# Nanobody substitutions against a putative Ran-binding protein 1

The target is a putative eukaryotic Ran-binding protein 1: MADGKAENELMEIEEIAVSDGGAARFAPVEVKSGEEKYNIVWEETGKLLRFDEGENAWKERGQGMAKILQKKEDSGVYMFVFRREGVGKLAAQHYLLRGMTIKVHPQSEKALLWTAFKDYSDDEEGFPERFVLRFASKELADSGLKAFNDALSKTTT

The starting nanobody, numbered sequentially along its chain, is: QVQLQESGGGLVQAGGSLRLSCAASGTLDNFILIGWYRQAPGKEREFVAAIVSGYMTNYADSVKGRFTISRDNAKNTVYLQMNSLKPEDTAVYYCAVVYVSSGDGELYTYWGQGTQVTVSS

The two are predicted to dock like this:
């Protein structure tokens, strides 16, 4: 029952961001594909799990930052993004649509459970995926639940 | 590119039934959902029912148990069977399809022109 994979990682924020040498320390543009078109309306750290249908088991997608984003030029479009700590790889990416349901996990008040209609984090085709997002506290999970539901109530579709 | 053609709206007395149809034409890529939204005078458009990822159905709480969405795969047509209609169901009903384009990764929503449903008391 003990998990031997919870290793501490000493690490570093700046080493990955700076790769092209010689440029001045002047980095005027933060360019993230797609995310520059959005405003962050909620963000919080957590641990993401995704259900693996082939193994019939929940698998960790990683510790990282969850964000709900609202498109700058179309306020009725909302997207959920989760990026893992470290290099910031996507572990979840999908639009929030009114038909979606999110709820507190039945076995943990610190976790949220939902199904994305199509998640694009692994490929361009997109597939339905089930997620759990675990927070450090009940209060943080409640904040996430409110943010999800607020976005779902305001999304055009 | 998708075109949507709605039909089946009309005037009905409370307690009555109507069946709406939405014929979708054209090729759909990355289809997320197709379904129905409605807008009453002076109110914002609201979700009614949808088929998502081609298989699952979702309903607004206000219509659960009274409305049934279904699809005829051979005709690429989606239906909304509306039973036990109430005056508060009076609205323009819109068919919509939502997808993500494989070309640019952006979300697109295509709407029909709407069909009026009026439920008299």
């Amino acid at each position: 029952m003990a998990d031997g994979k919870a290793e501490n990682e000493l690490m570093e924020i700046e080493e990955i961001a700076v790769s092209d040498g010689g440029a001045a320390r002047f980095a005027p543009v933060e360019v993230k594909s797609g995310e520059e078109k959005y405003n962050i309306v909620w963000e919080e750290t957590g641990k993401l799990l995704r259900f693996d249908e082939g193994e019939n088991a929940w698998k960790e997608r990683g510790q990282g930052m969850a964000k709900i984003l609202q498109k700058k030029e179309d306020s009725g479009v909302y997207m959920f993004v989760f990026r893992r700590e470290g290099v910031g790889k996507l572990a979840a990416q999908h639009y929030l649509l009114r038909g979606m349901t999110i709820k507190v996990h039945p076995q943990s008040e610190k976790a949220l459970l939902w199904t994305a209609f199509k998640d694009y984090s692994d490929d361009e085709e997109g597939f339905p995926e089930r997620f759990v997002l675990r927070f450090a506290s009940k209060e943080l999970a409640d904040s996430g639940l409110k943010a999800f539901n607020d976005a779902l109530s305001k999304t055009t579709t | 590119q998708v075109q949507l053609q709605e039909s089946g709206g009309g005037l009905v007395q409370a307690g009555g039934s109507l069946r709406l149809s939405c014929a979708a034409s054209g090729t759909l890529d990355n289809f997320i959902l197709i379904g129905w939204y409605r807008q009453a005078p002076g109110k914002e458009r609201e979700f009614v029912a949808a088929i998502v990822s081609g298989y699952m159905t979702n309903y607004a709480d206000s219509v659960k148990g009274r409305f049934t969405i279904s699809r005829d795969n051979a005709k690429n047509t989606v239906y909304l069977q509306m039973n036990s209609l109430k005056p508060e169901d009076t609205a323009v009903y819109y068919c919509a399809v939502v997808y993500v384009s494989s070309g640019d990764g952006e979300l697109y929503t295509y709407w029909g022109q709407g069909t009026q449903v009026t439920v008299s008391s």

Every structure and binding outcome here is predicted by computation, and none is measured.

## N30G and V100L

We begin with N to G at position 30 and V to L at position 100. This candidate scores far below the starting design, which remains the incumbent. Originally, N30 in CDR1 grazes the target's K118 and E125, while V100 in CDR3 rests against its Y95 and Y120. The candidate has no reliably predicted placement, and we cannot tell which substitution is responsible.

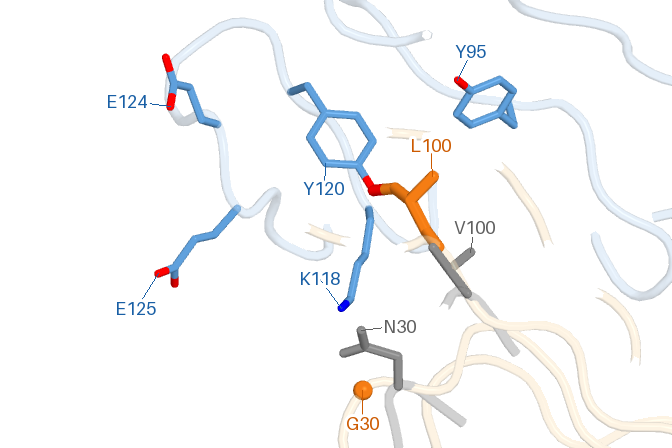
V100L and N30G near target Y95, K118 and Y120, with old side chains gray, new ones orange and target residues blue. Here and below, any dashes link polar atoms that lie close in one sampled model; the description keeps to bonds found in a majority of the models.

## G105R

Next comes G to R at position 105, in CDR3, which is predicted to be neutral. Arginine keeps glycine's backbone hydrogen bond to the target's Y95 and also reaches its Y120 and E124. The extra contact brings no evident gain, so the incumbent stays.

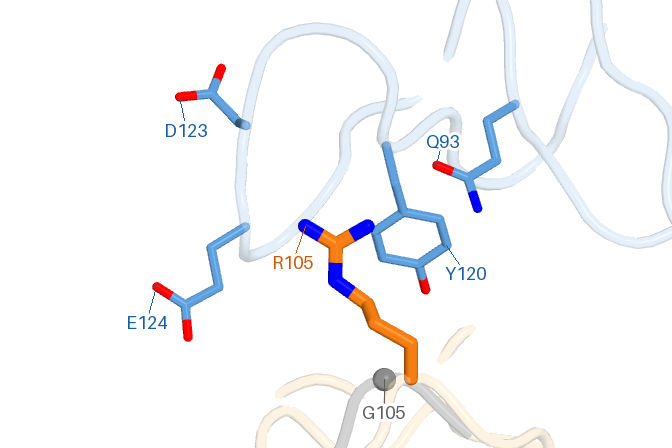
G105R near target Y120, D123 and E124.

## S53W and V100W

Now take S to W at position 53 and V to W at position 100. Together they are computed to be strongly unfavorable, and we keep neither. In CDR2, S53 hydrogen-bonds to the backbone of target F117 and touches P128. Tryptophan may be too bulky there, or at 100 beside the target's tyrosines, but no dependable complex emerges to tell us.

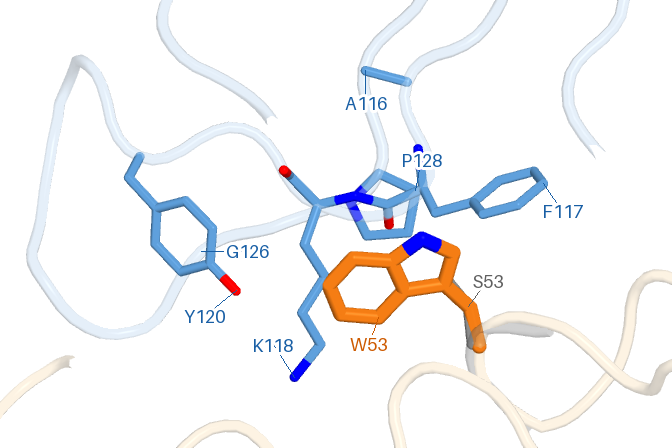
S53W near target F117, K118 and P128.

## N30T, V100Y and T109I

This candidate combines N to T at position 30, V to Y at position 100 and T to I at position 109. It ranks far lower and is set aside. In the incumbent, T109 of CDR3 lies against T157, the target's last residue. The new contacts are uncertain, though crowding at 100 is again a possibility.

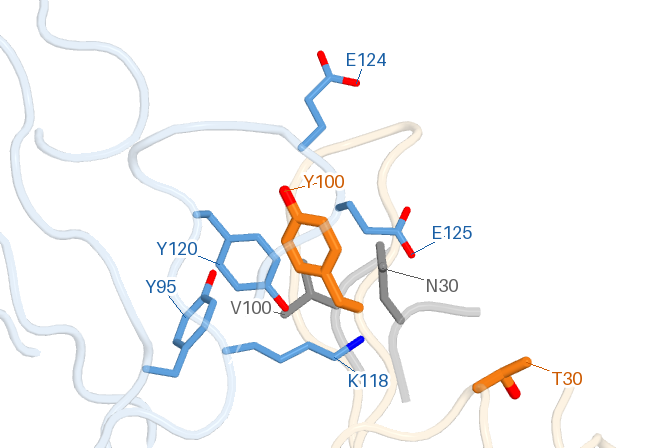
V100Y and N30T near target Y95, K118 and Y120.

## F31L and V52D

Changing F to L at position 31 and V to D at position 52 is expected to reduce affinity sharply, so the incumbent holds. Where F31 only brushes the target's K118, L31 makes a backbone hydrogen bond to it, and binder L33 gains contact with target L97. But D52 now lies against target F117 in place of valine. Putting a charge on that aromatic ring is a plausible cost, though it is not tested alone.

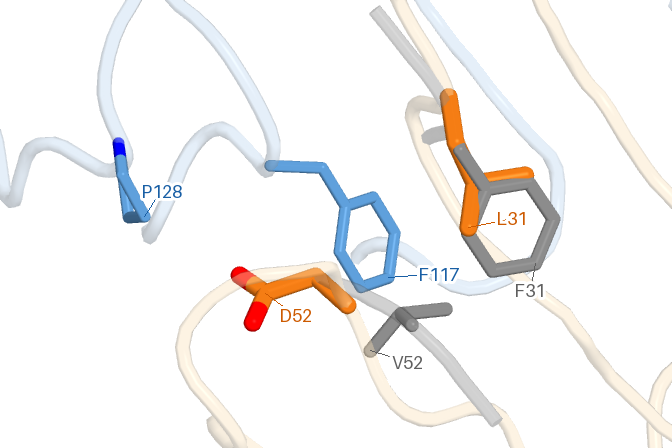
V52D and F31L, with target F117 and P128.

## N30Y, V52I and V100Y

Here we have N to Y at position 30, V to I at position 52 and V to Y at position 100. The combination is predicted to be highly deleterious and is dropped. The nanobody sits differently: Y30 finds no lasting partner, and I52 meets the target's K118 instead of F117. Y100 leaves target Y95 and Y120 for T115 and F117, and hydrogen-bonds to T101. Perhaps the larger side chains do not fit the original arrangement.

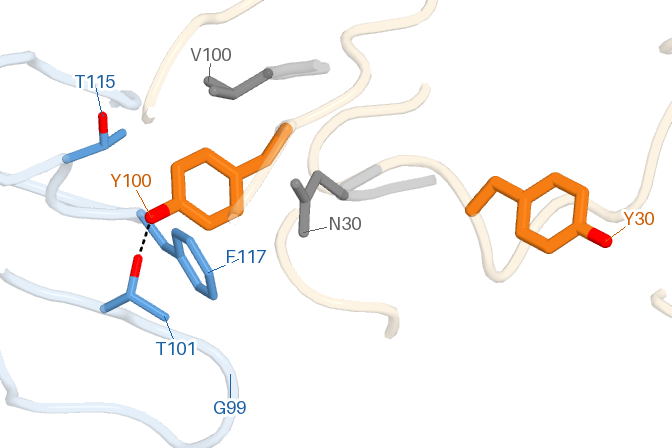
V100Y and N30Y, with target T101, T115 and F117.

## E106D and L107V

With E to D at position 106 and L to V at position 107, both in CDR3, the candidate scores far below the incumbent, which stays. E106 forms salt bridges with the target's K37 and K71, and L107 nestles against its V77 and Y95. Both replacements keep the chemistry but are shorter. They may fall short of their partners, though the candidate's placement is too uncertain to show it.

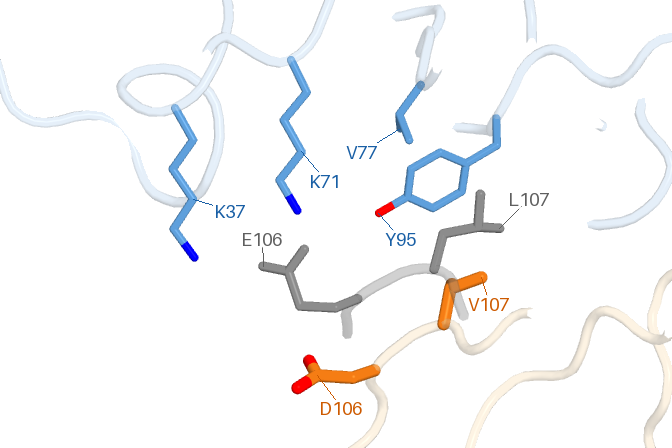
L107V and E106D near target K37, K71, V77 and Y95.

## V52Y, S53Y and E106M

Consider V to Y at position 52, S to Y at position 53 and E to M at position 106. This set is computed to be very unfavorable and is discarded. It puts large rings where small residues meet target F117, and removes the charge that pairs with target K37 and K71. Either could matter, and there is no trustworthy model to separate them.

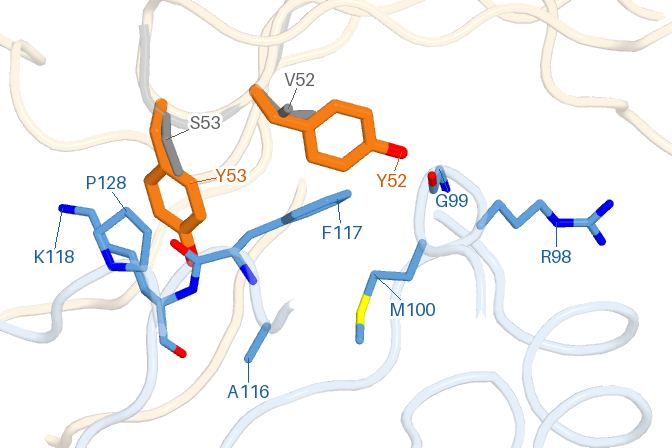
S53Y and V52Y near target F117, K118 and P128.

## I32D, S53L and V98F

The next substitutions are I to D at position 32, S to L at position 53 and V to F at position 98. The result ranks far lower, leaving the incumbent in place. I32 in CDR1 ordinarily lies against the target's L97, F117 and K118, and V98 in CDR3 against T157. The candidate cannot be placed with confidence. A charge among nonpolar groups, the lost serine hydroxyl and added bulk are all suspects.

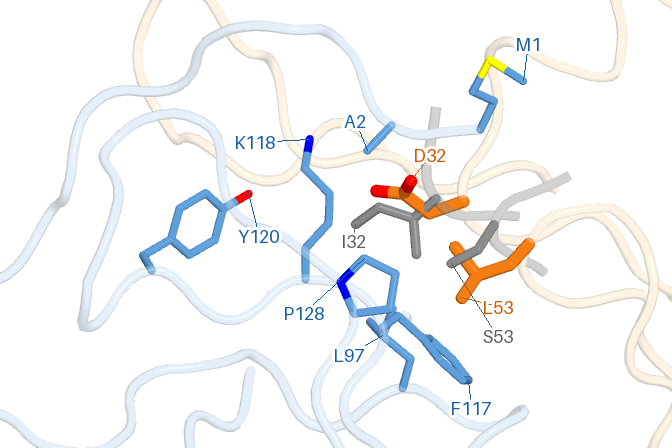
I32D and S53L near target L97, F117, K118 and P128.

## N58T

N to T at position 58, in CDR2, is predicted to be beneficial. Like asparagine, threonine hydrogen-bonds to the backbone of the target's G99, but it also fits against that residue. Glycine leaves its backbone exposed, which probably suits a short, branched, polar partner. This candidate becomes the incumbent.

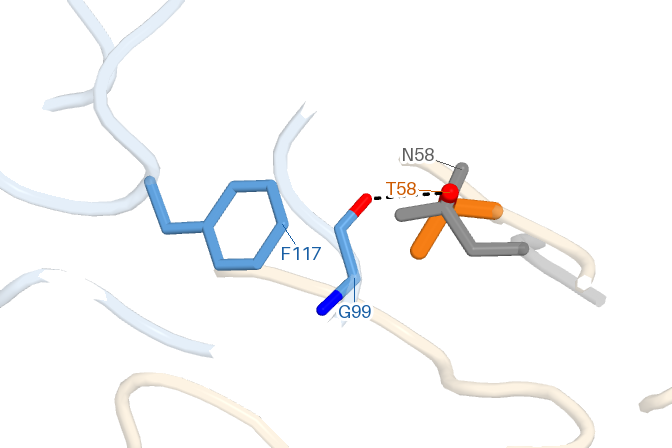
N58T near target G99 and F117.

## L33Y and V52T

On that background, L to Y at position 33 and V to T at position 52 are together expected to enhance affinity, and both carry forward. L33 in CDR1 touches target F117. Y33 keeps that contact, adds L97 and hydrogen-bonds to the backbone of T157. T52, uncharged and shaped like valine, stays against F117.

Nearby, binder Y37 gains contact with target R98 but loses its hydrogen bond to T157. Binder M56 meets T115 and F117, while S53 gives up its bond to F117 and its contact with K118. The tyrosine is a tempting explanation for the gain, but the pair shares the credit.

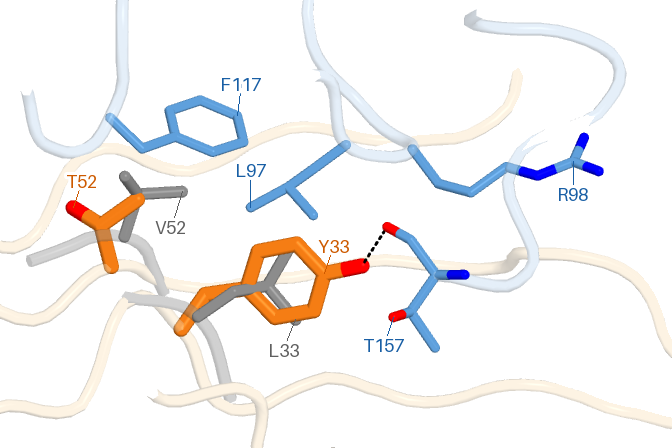
L33Y and V52T near target L97, R98, F117 and T157.

## V98I and G103D

V to I at position 98, with G to D at position 103, ranks level with the incumbent and is not adopted. Isoleucine touches the target's L97 and T157 just as valine does, and neither residue at 103 in CDR3 engages the target consistently. Binder Y37 regains its bond to T157 without evident benefit.

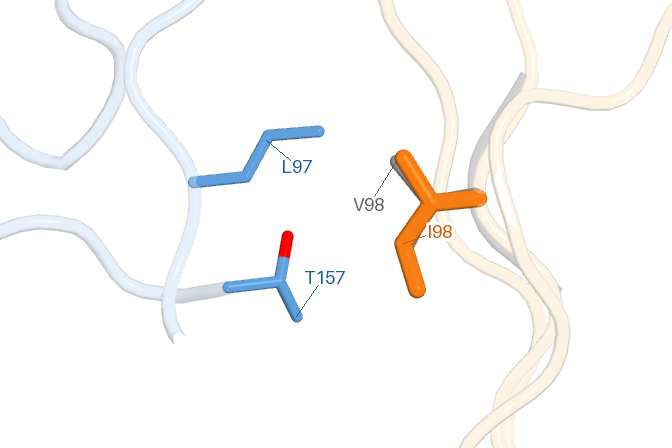
V98I near target L97 and T157.

## I32T

Substituting I to T at position 32 is predicted to be neutral, so isoleucine stays. Threonine loses contact with the target's K118 but keeps L97 and F117. That suggests a smaller, uncharged, branched side chain is enough here.

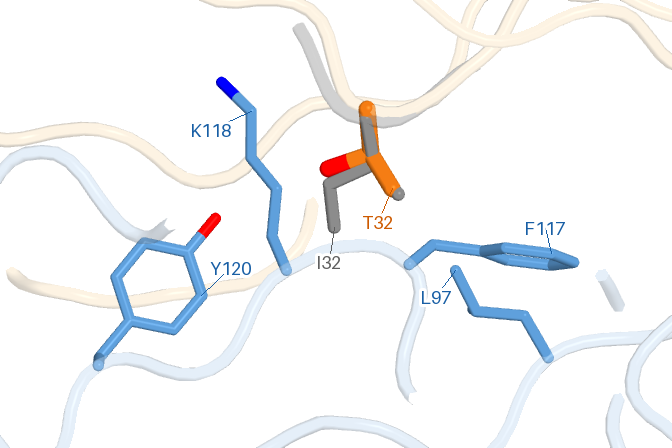
I32T near target L97, F117, K118 and Y120.

## G105S

G to S at position 105 scores about the same as the incumbent, which we retain. Glycine's backbone hydrogen bond to target Y95 gives way to a glancing contact. Apparently that bond is dispensable in this setting.

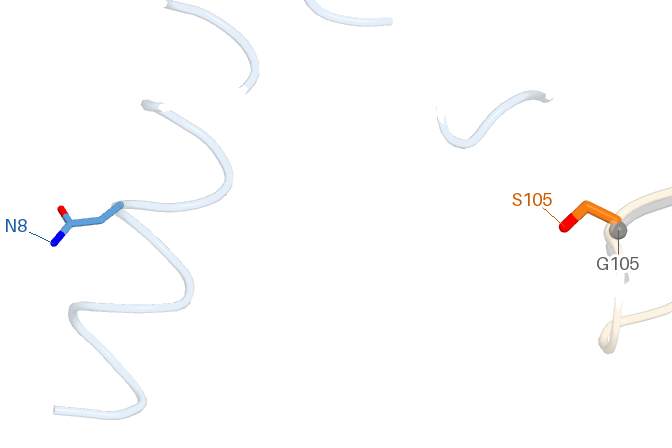
G105S, with target N8.

## F31I, G105R and L107M

Now we combine F to I at position 31, G to R at position 105 and L to M at position 107. The set is computed to be favorable and becomes the incumbent. By this stage F31 makes a backbone hydrogen bond to target K118, and I31 preserves it. R105 keeps the backbone bond to target Y95 and reaches E124. M107 retains leucine's contacts with V77, Y95 and L97 and adds its own backbone bond to Y95.

Binder N30 also settles against target K118 and Y120, hydrogen-bonding to the latter. Arginine alone was neutral on the earlier background, so the gain may lie with the other substitutions or with the combination.

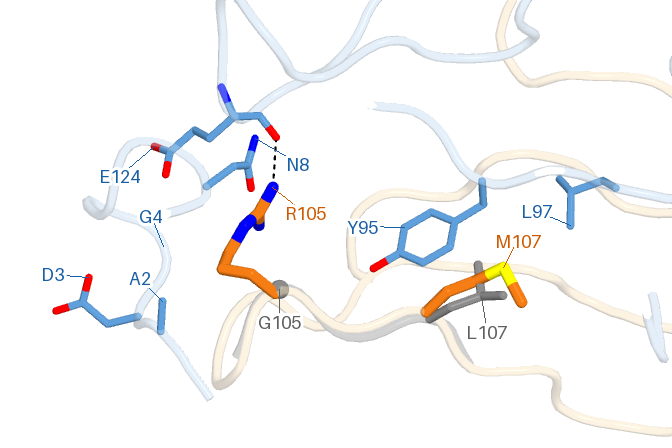
L107M and G105R near target Y95, L97 and E124.

## Y33D

Y to D at position 33 is predicted to be severely deleterious, and tyrosine stays. In the incumbent, Y33 lies against the target's L97 and F117 and hydrogen-bonds to the backbones of R98 and T157. With aspartate, no credible complex is predicted. A short, charged side chain probably can neither cover that nonpolar surface nor reach those backbones.

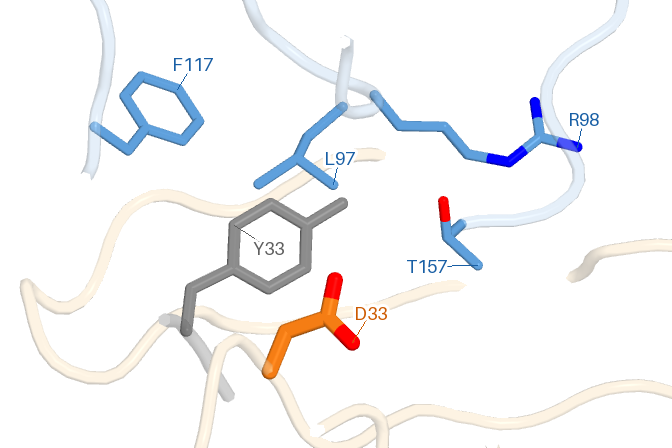
Y33D near target L97, R98, F117 and T157.

## The resulting design

The best design overall is the incumbent carrying F31I, L33Y, V52T, N58T, G105R and L107M. It ranks far higher than the start, with a confidently predicted interface.

Its sequence is: QVQLQESGGGLVQAGGSLRLSCAASGTLDNIIYIGWYRQAPGKEREFVAAITSGYMTTYADSVKGRFTISRDNAKNTVYLQMNSLKPEDTAVYYCAVVYVSSGDREMYTYWGQGTQVTVSS

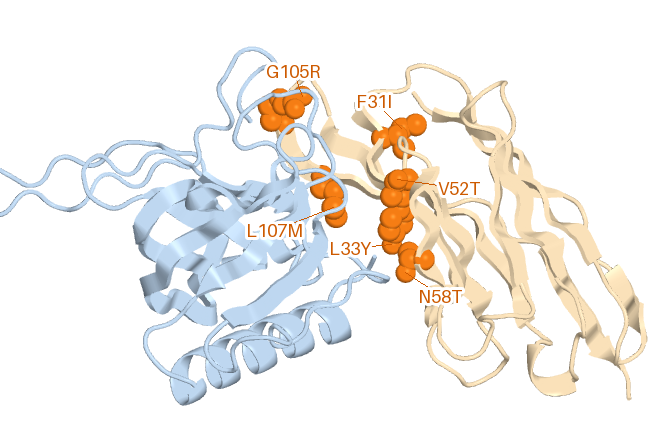
The whole final complex, with the target pale blue, the binder pale orange and side chains that differ from the start as orange spheres.

## What this target wants

The predictions favor covering the target's L97 and F117 with uncharged side chains. Tyrosine at binder position 33 has the most direct support, offering a ring for that surface and a hydroxyl for the nearby backbone. Beside it, isoleucine or threonine serves at 32, and valine or threonine at 52. Threonine is preferred to asparagine at 58, against target G99. The binder's framework contributes too, with Y37 and F47 at target R98, and Y37 and W111 at T157.

In CDR3, the favored arrangement has valine at 100 against target Y95 and Y120, a long nonpolar residue at 107 over V77, Y95 and L97, and glutamate at 106 to pair with K71. Position 105 accepts glycine, serine or arginine. In CDR1, N30 and the backbone at 31 supply hydrogen bonds around target K118.

The predictions argue most directly against aspartate at 33. They also discourage aspartate at 32 or 52, larger residues at 52, 53 or 100, and shorter ones at 106 and 107, though these warnings come only from candidates with several substitutions at once.